Designing a minibinder against an Enterococcus DUF1450 protein

A leucine on an exposed strand sits at the middle of the site we are looking at, with acidic residues nearby. It belongs to our target, a DUF1450 domain-containing protein from Enterococcus.

Here is the target: MKPLIEFCEQNLSRQGNILLEDEELKEKADFLITSCLSMCELCGQKLFVMVEGEVIIADTTAELLEKVKSAIREWDEF

And here is the starting binder, 92 residues long: SSRLRRLKEEAVRAIRARDYDAFYEKSMEFIEEARESEDLEEAARLVEELLEAFEREMFGGRSAKYVTEEERLAVEASRELARLLREIRRRQ

Predicted starting complex, target first:
């Protein structure tokens, strides 16, 4: 089972395409994009995604990408 | 348990029919039953199979999907199922 990465559409617009276009993530995970994840306070201040229900937060898209890759690789070790 | 397997099969049929309300309902019933199960290995396997069916029907081999209003309940149910699987694995 591939892990699920969920994006808030509004927050994703601040991130750009880097996570969606990353070849490792595209191979190892599925992406869901939703209009709102009910995290409006966080959405305005930080970049975030959810990986298997856990919120991953970063100040930049590059930082976010590295944190998400780390989480996905840890998931794969099983 | 035969009840657990029946609930899983019903949820799979619901998602295949794009009946997202039924998928949610059957998935919640499955979760409640699985938490009472003494056979954690079977429960984990059935959760994995159910999540695999969800992924196949919702993504169809694609890596990204925009979630429609009708699909929100199915996504919510899939998140609860994923939480259950992690809970079961921690207890094994």
């Amino acid at each position: 089972m591939k892990p699920l990465i969920e994006f808030c559409e509004q927050n994703l617009s601040r991130q750009g395409n880097i996570l969606l276009e990353d070849e490792e993530l595209k191979e190892k995970a599925d992406f869901l994009i939703t209009s709102c994840l009910s995290m409006c306070e966080l959405c305005g201040q930080k970049l975030f995604v959810m990986v298997e229900g856990e919120v991953i937060i970063a100040d930049t898209t590059a930082e976010l990408l590295e944190k998400v890759k780390s989480a996905i690789r840890e998931w794969d070790e099983f | 348990s035969s009840r657990l397997r029946r609930l899983k099969e019903e949820a799979v049929r619901a998602i295949r029919a794009r009946d997202y309300d039924a998928f949610y309902e059957k998935s919640m019933e499955f979760i409640e039953e699985a938490r009472e199960s003494e056979d954690l290995e079977e429960a984990a396997r059935l959760v994995e199979e159910l999540l695999e069916a969800f992924e196949r029907e919702m993504f169809g081999g694609r890596s990204a999907k925009y979630v429609t209003e009708e699909e929100r309940l199915a996504v919510e149910a899939s998140r609860e199922l994923a939480r259950l699987l992690r809970e079961i694995r921690r207890r094994q």

The structures and binding outcomes you will see are all predictions, with no measured affinities behind them.

That leucine is the target's L32. The binder lays residues 63 to 67, a short strand and its flanks, alongside it, making backbone hydrogen bonds to target F31 and I33. Around L32 it gathers K65 and V67 from this stretch, F59 from helix 3 and V75 from helix 4.

We begin with A64G in the binder's strand and R72A in helix 4, and the pair ranks lower than the start. A64 rests against target F31, while R72 has no consistent partner. With both changed, the binder cannot be placed reliably, so we have no new contacts to read. We keep the starting design.

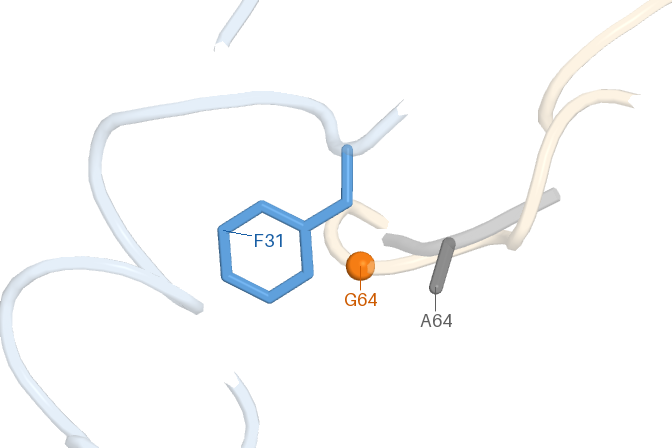
A64G beside target F31, with the old side chain in gray, the new residue in orange and the target in blue. The close-ups each come from a single predicted structure, whose polar contacts are dashed; a bond that most other predictions lack is treated as absent in the text.

Now take A64G alone. It too is less likely to bind, by the model, and its position on the target is again uncertain. Glycine removes the methyl group that meets target F31 and makes the backbone more flexible, which probably undermines the strand pairing.

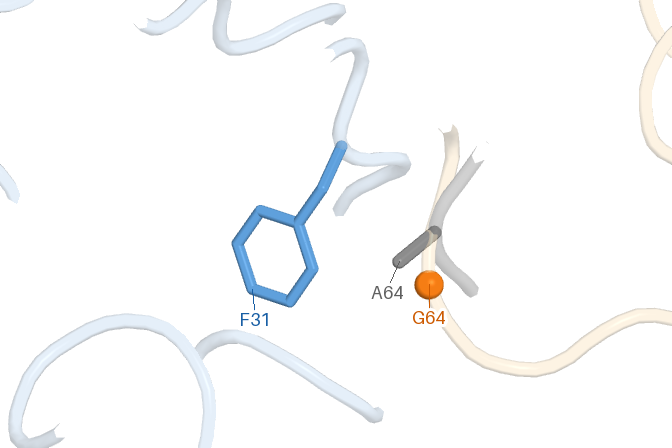
A64G near target F31, with the variant laid onto the earlier design's pose.

With R62K in the loop before the strand and V75N in helix 4, predicted binding is reduced. R62 has no regular contact, V75 touches target L32, and the variant finds no dependable placement. A polar amide against that leucine is the natural suspect, but this trial cannot separate the two substitutions.

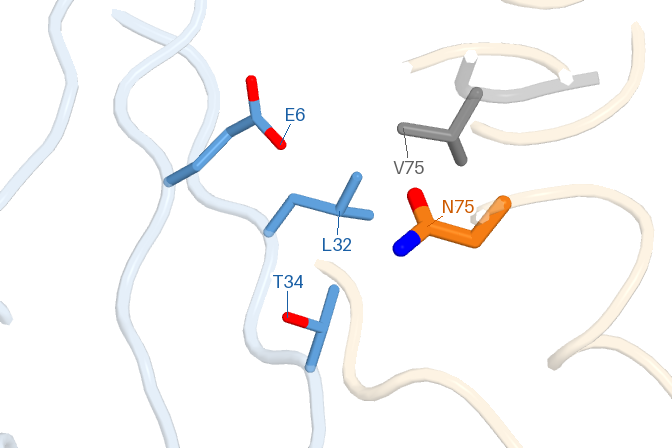
V75N with target E6, L32 and T34.

Back in the strand, A64Y leaves predicted binding essentially unchanged. The tyrosine reaches target I33 as well as F31, yet the added contact brings no evident gain. The start remains the best design so far.

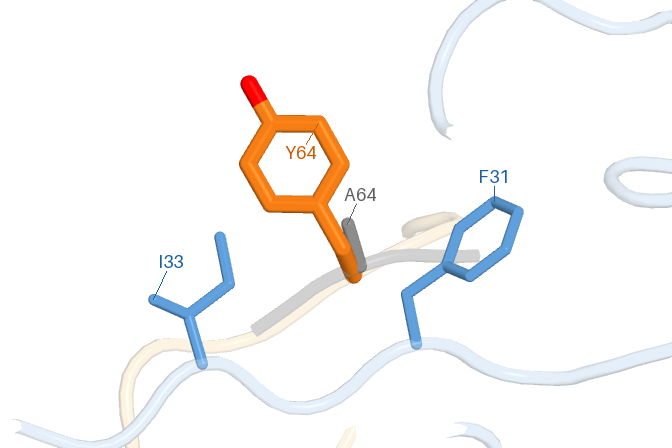
A64Y with target F31 and I33.

Next is L51K, in helix 3, which ranks far higher. The leucine only grazes target M1, whereas the lysine lies against it and forms a salt bridge with target E52. A long chain with a positive tip seems well suited to doing both. Elsewhere, binder R79 meets target G53, and binder E55 reaches target L4, although it also comes near the like charge of E52. We carry K51 forward.

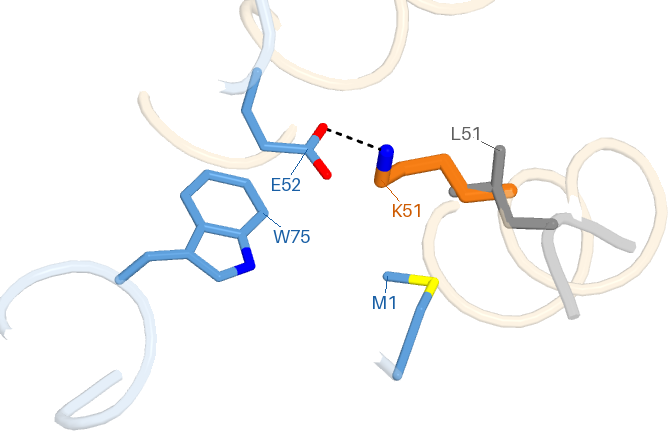
L51K with target M1, E52 and W75.

What about K51N at the same position? This is expected to be a much weaker binder. Asparagine still touches target M1, but it is short and neutral, and the bridge to target E52 disappears. Other contacts shift too, with binder E55 leaving target L4. Since both neutral residues trail lysine, the charge probably matters, and lysine stays.

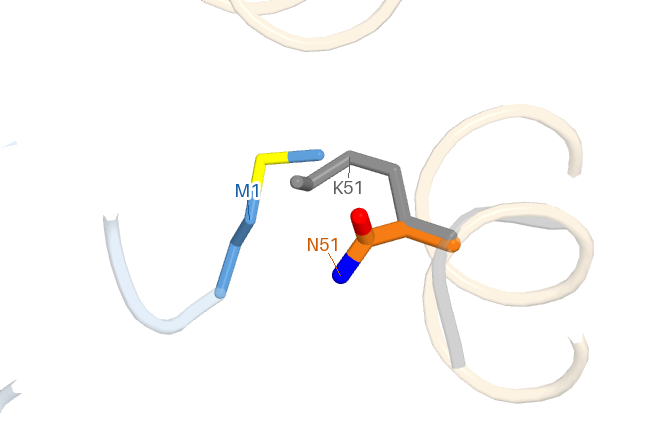
K51N beside target M1, with the old binder laid onto the new pose.

We then pair F59Y in helix 3 with V67I just past the strand, and predicted binding is sharply reduced. The tyrosine keeps target L4, D30 and L32 but loses F31. The isoleucine keeps target L32 and the backbone bond to I33 but loses T34. Farther off, binder L85 and R86 part from target W75. The fit here may be too snug for extra atoms, though we cannot say which substitution is responsible.

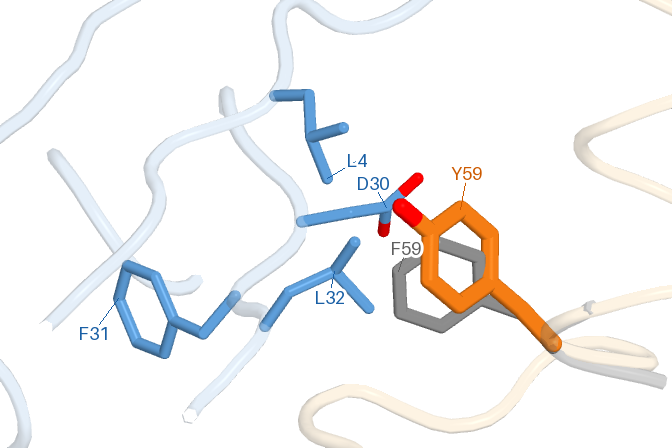
F59Y with target L4, D30, F31 and L32.

R72L, in helix 4, ranks about level with the best design so far. The arginine only brushes target T34, S35 and C36, and the leucine makes no lasting contact, so there seems little to lose. We retain R72.

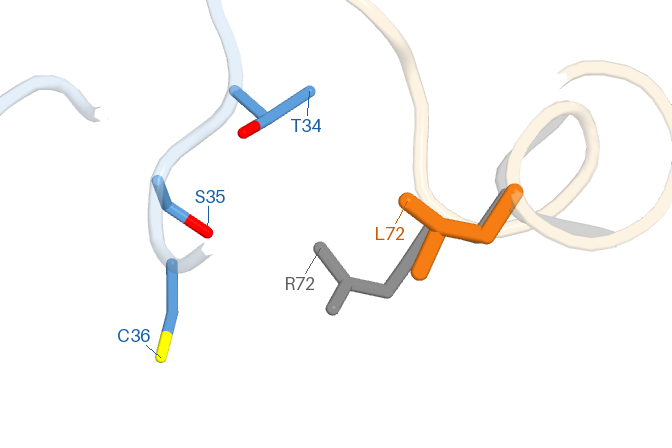
R72L with target T34, S35 and C36.

Returning to the strand, A64I is predicted to stabilize the complex. Where alanine meets only target F31, isoleucine covers I33 too. But so does tyrosine, so contacts alone do not explain the gain. Isoleucine branches close to the backbone, favors strands and is more compact, which may give a better fit. I64 joins K51.

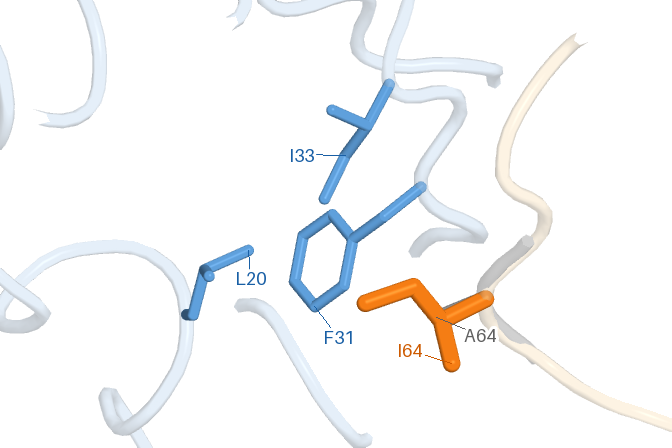
A64I with target L20, F31 and I33.

Next door, K65G and Y66E together rank far lower. Glycine preserves the backbone bonds to target F31 and I33, but the lysine's contact with L32 is gone. Glutamate merely skims target I33, where the tyrosine ring rests, and binder E55 loses target L4. Backbone pairing apparently needs the support of side chains.

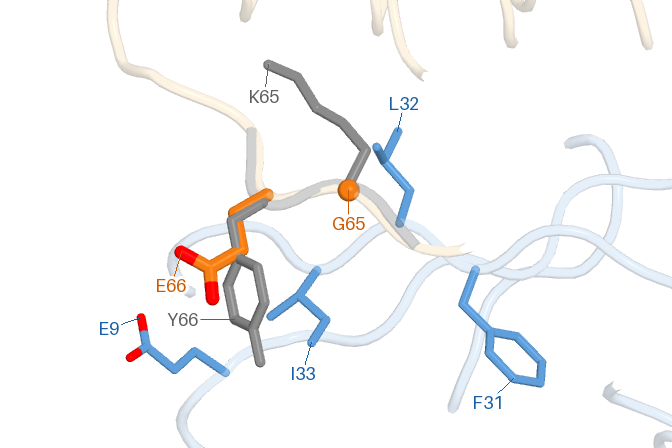
K65G and Y66E with target E9, F31, L32 and I33.

In helix 4, R72Y with A82E is predicted to destabilize the complex greatly. In the best design so far, R72 hydrogen bonds to the backbone of target S35 and touches L37, and tyrosine trades these for T34. A82 sits against target E52, so glutamate there, while reaching target W75, puts two negative charges together. Binder R79, R83 and L85 also lose contacts. Repulsion is a plausible cause, but neither substitution is tested alone.

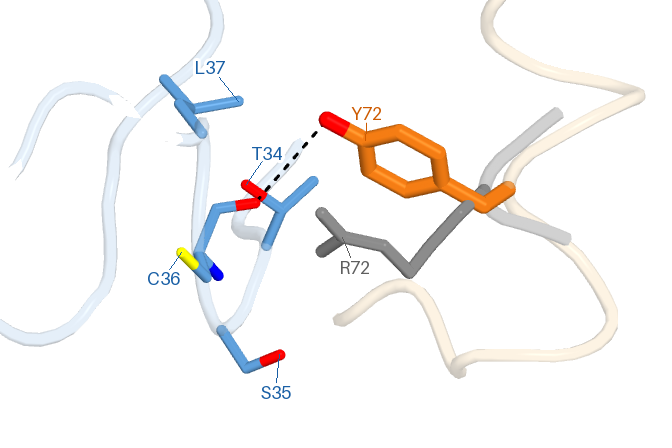
R72Y with target T34, S35, C36 and L37.

Now K65G by itself, which ranks lower. Again the backbone bonds survive while the side-chain contact with target L32 goes. Binder M58 picks up that leucine, and binder E55 slips off target L4. The drop is smaller than with Y66E included, suggesting that both strand side chains contribute, and we keep both.

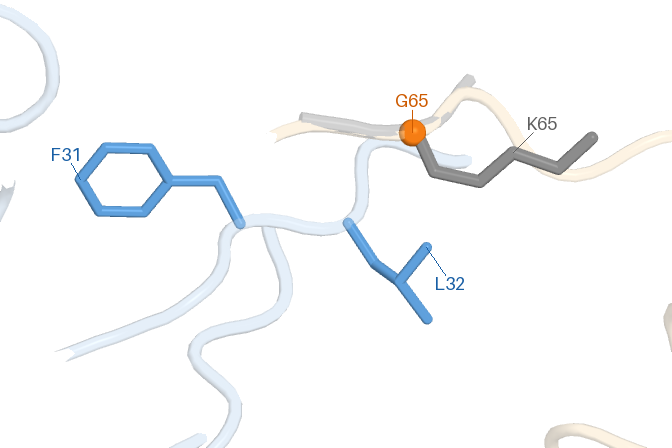
K65G with target F31 and L32.

Combine E55K in helix 3 with A82G in helix 4, and predicted binding is improved. E55 touches target M1 and L4 but lies near the negative E52. Lysine keeps L4, hydrogen bonds to the backbone of target K2 and forms a salt bridge with target D30. Glycine at 82 eases off target E52, only skirting it and W75, and binder R79 no longer leans on target E6. Swapping repulsion for attraction is an appealing explanation, but the credit belongs to the pair, and both go forward.

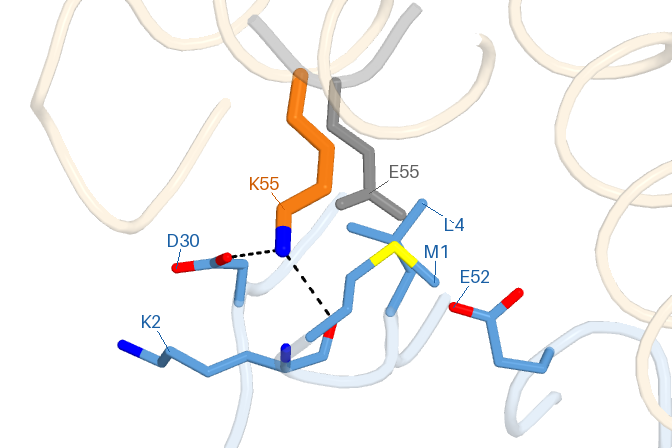
E55K with target M1, K2, L4, D30 and E52.

F59L in helix 3, with S63G in the following loop, makes little difference to the ranking. Of the ring's target partners, L4, D30, F31 and L32, leucine retains only D30, while glycine maintains serine's backbone bond to F31. Binder K65 loses target L32, but binder F54 gains it and I64 reaches target L20, which may compensate. Neither substitution is adopted.

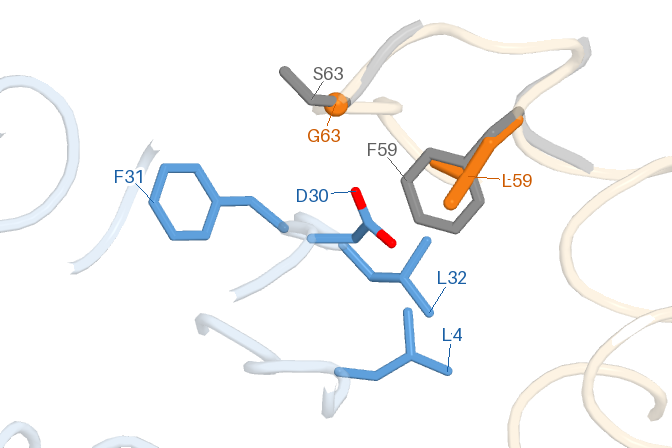
F59L and S63G with target L4, D30, F31 and L32.

With R83K, in helix 4, the design is about as likely to bind as before, by the model. Lysine stays against target G53 without arginine's hydrogen bond to its backbone, and binder R86 loses its bonds to target V51 and E54. The contacts do not tell us why this costs so little. R83 stays.

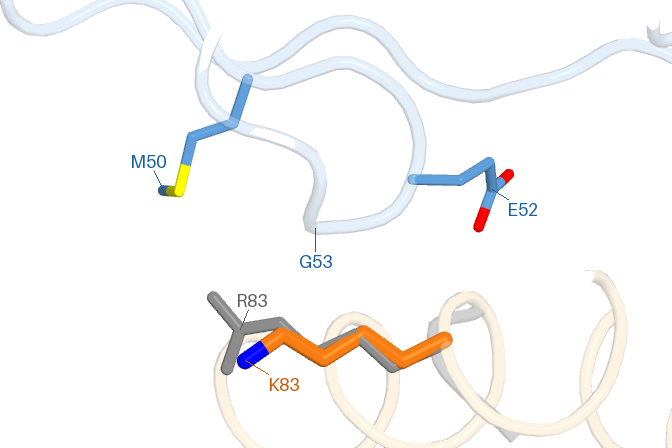
R83K with target M50, E52 and G53.

Take R62Y in the loop and G82Y in helix 4, and we expect a much weaker binder. Position 62 gives up a faint touch on target D30. Tyrosine at 82, where glycine makes scant contact, presses against target M1, P3, E52 and W75. Meanwhile binder F54 loses target L4, and V67 no longer nestles against target I33 and T34. The bulky ring may be levering the binder off the central strand, although R62Y could share the blame.

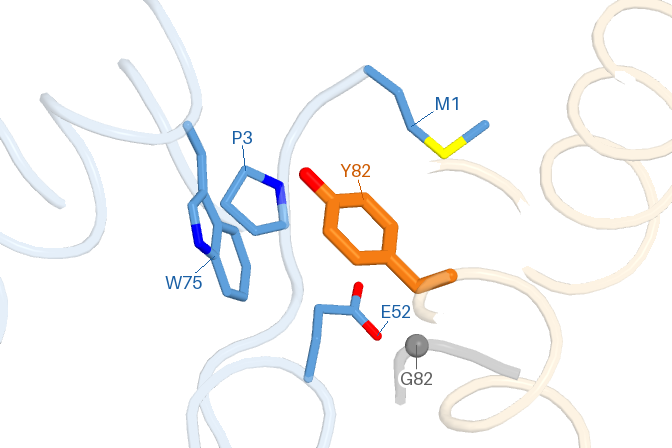
G82Y with target M1, P3, E52 and W75.

The best design overall, then, carries L51K, E55K, A64I and A82G. It ranks far higher than the start, and its interface is predicted with confidence.

Here is its sequence: SSRLRRLKEEAVRAIRARDYDAFYEKSMEFIEEARESEDLEEAARLVEELKEAFKREMFGGRSIKYVTEEERLAVEASRELGRLLREIRRRQ

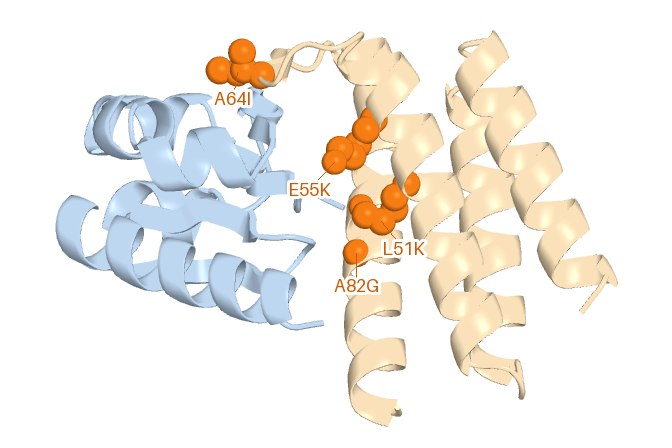
The whole final complex, with the target in pale blue, the binder in pale orange and the side chains that differ from the start as orange spheres.

So what does this target want? The predictions favor a short binder strand paired with the backbone of target F31 and I33, with isoleucine at 64, a long side chain such as lysine at 65 and probably an aromatic ring at 66. Around it, the binder's hydrophobic F54, F59, V67 and V75 cover target L4 and L32. They favor positive charge on helix 3, most clearly K51 facing target E52, and probably K55 facing target D30. Along helix 4, binder R79 bridges to target E6, and L85, R86 and R89 lie against target W75 and F78. A small residue seems to suit binder position 82, while 72 and 83 tolerate some change.

The predictions argue against glycine at binder position 64 or 65 and against giving up the charge at 51. More tentatively, because these substitutions come in pairs, they disfavor a polar residue at 75, an acid at 66, extra bulk at 59 and 67, and an acidic or large side chain at 82, beside the target's E52.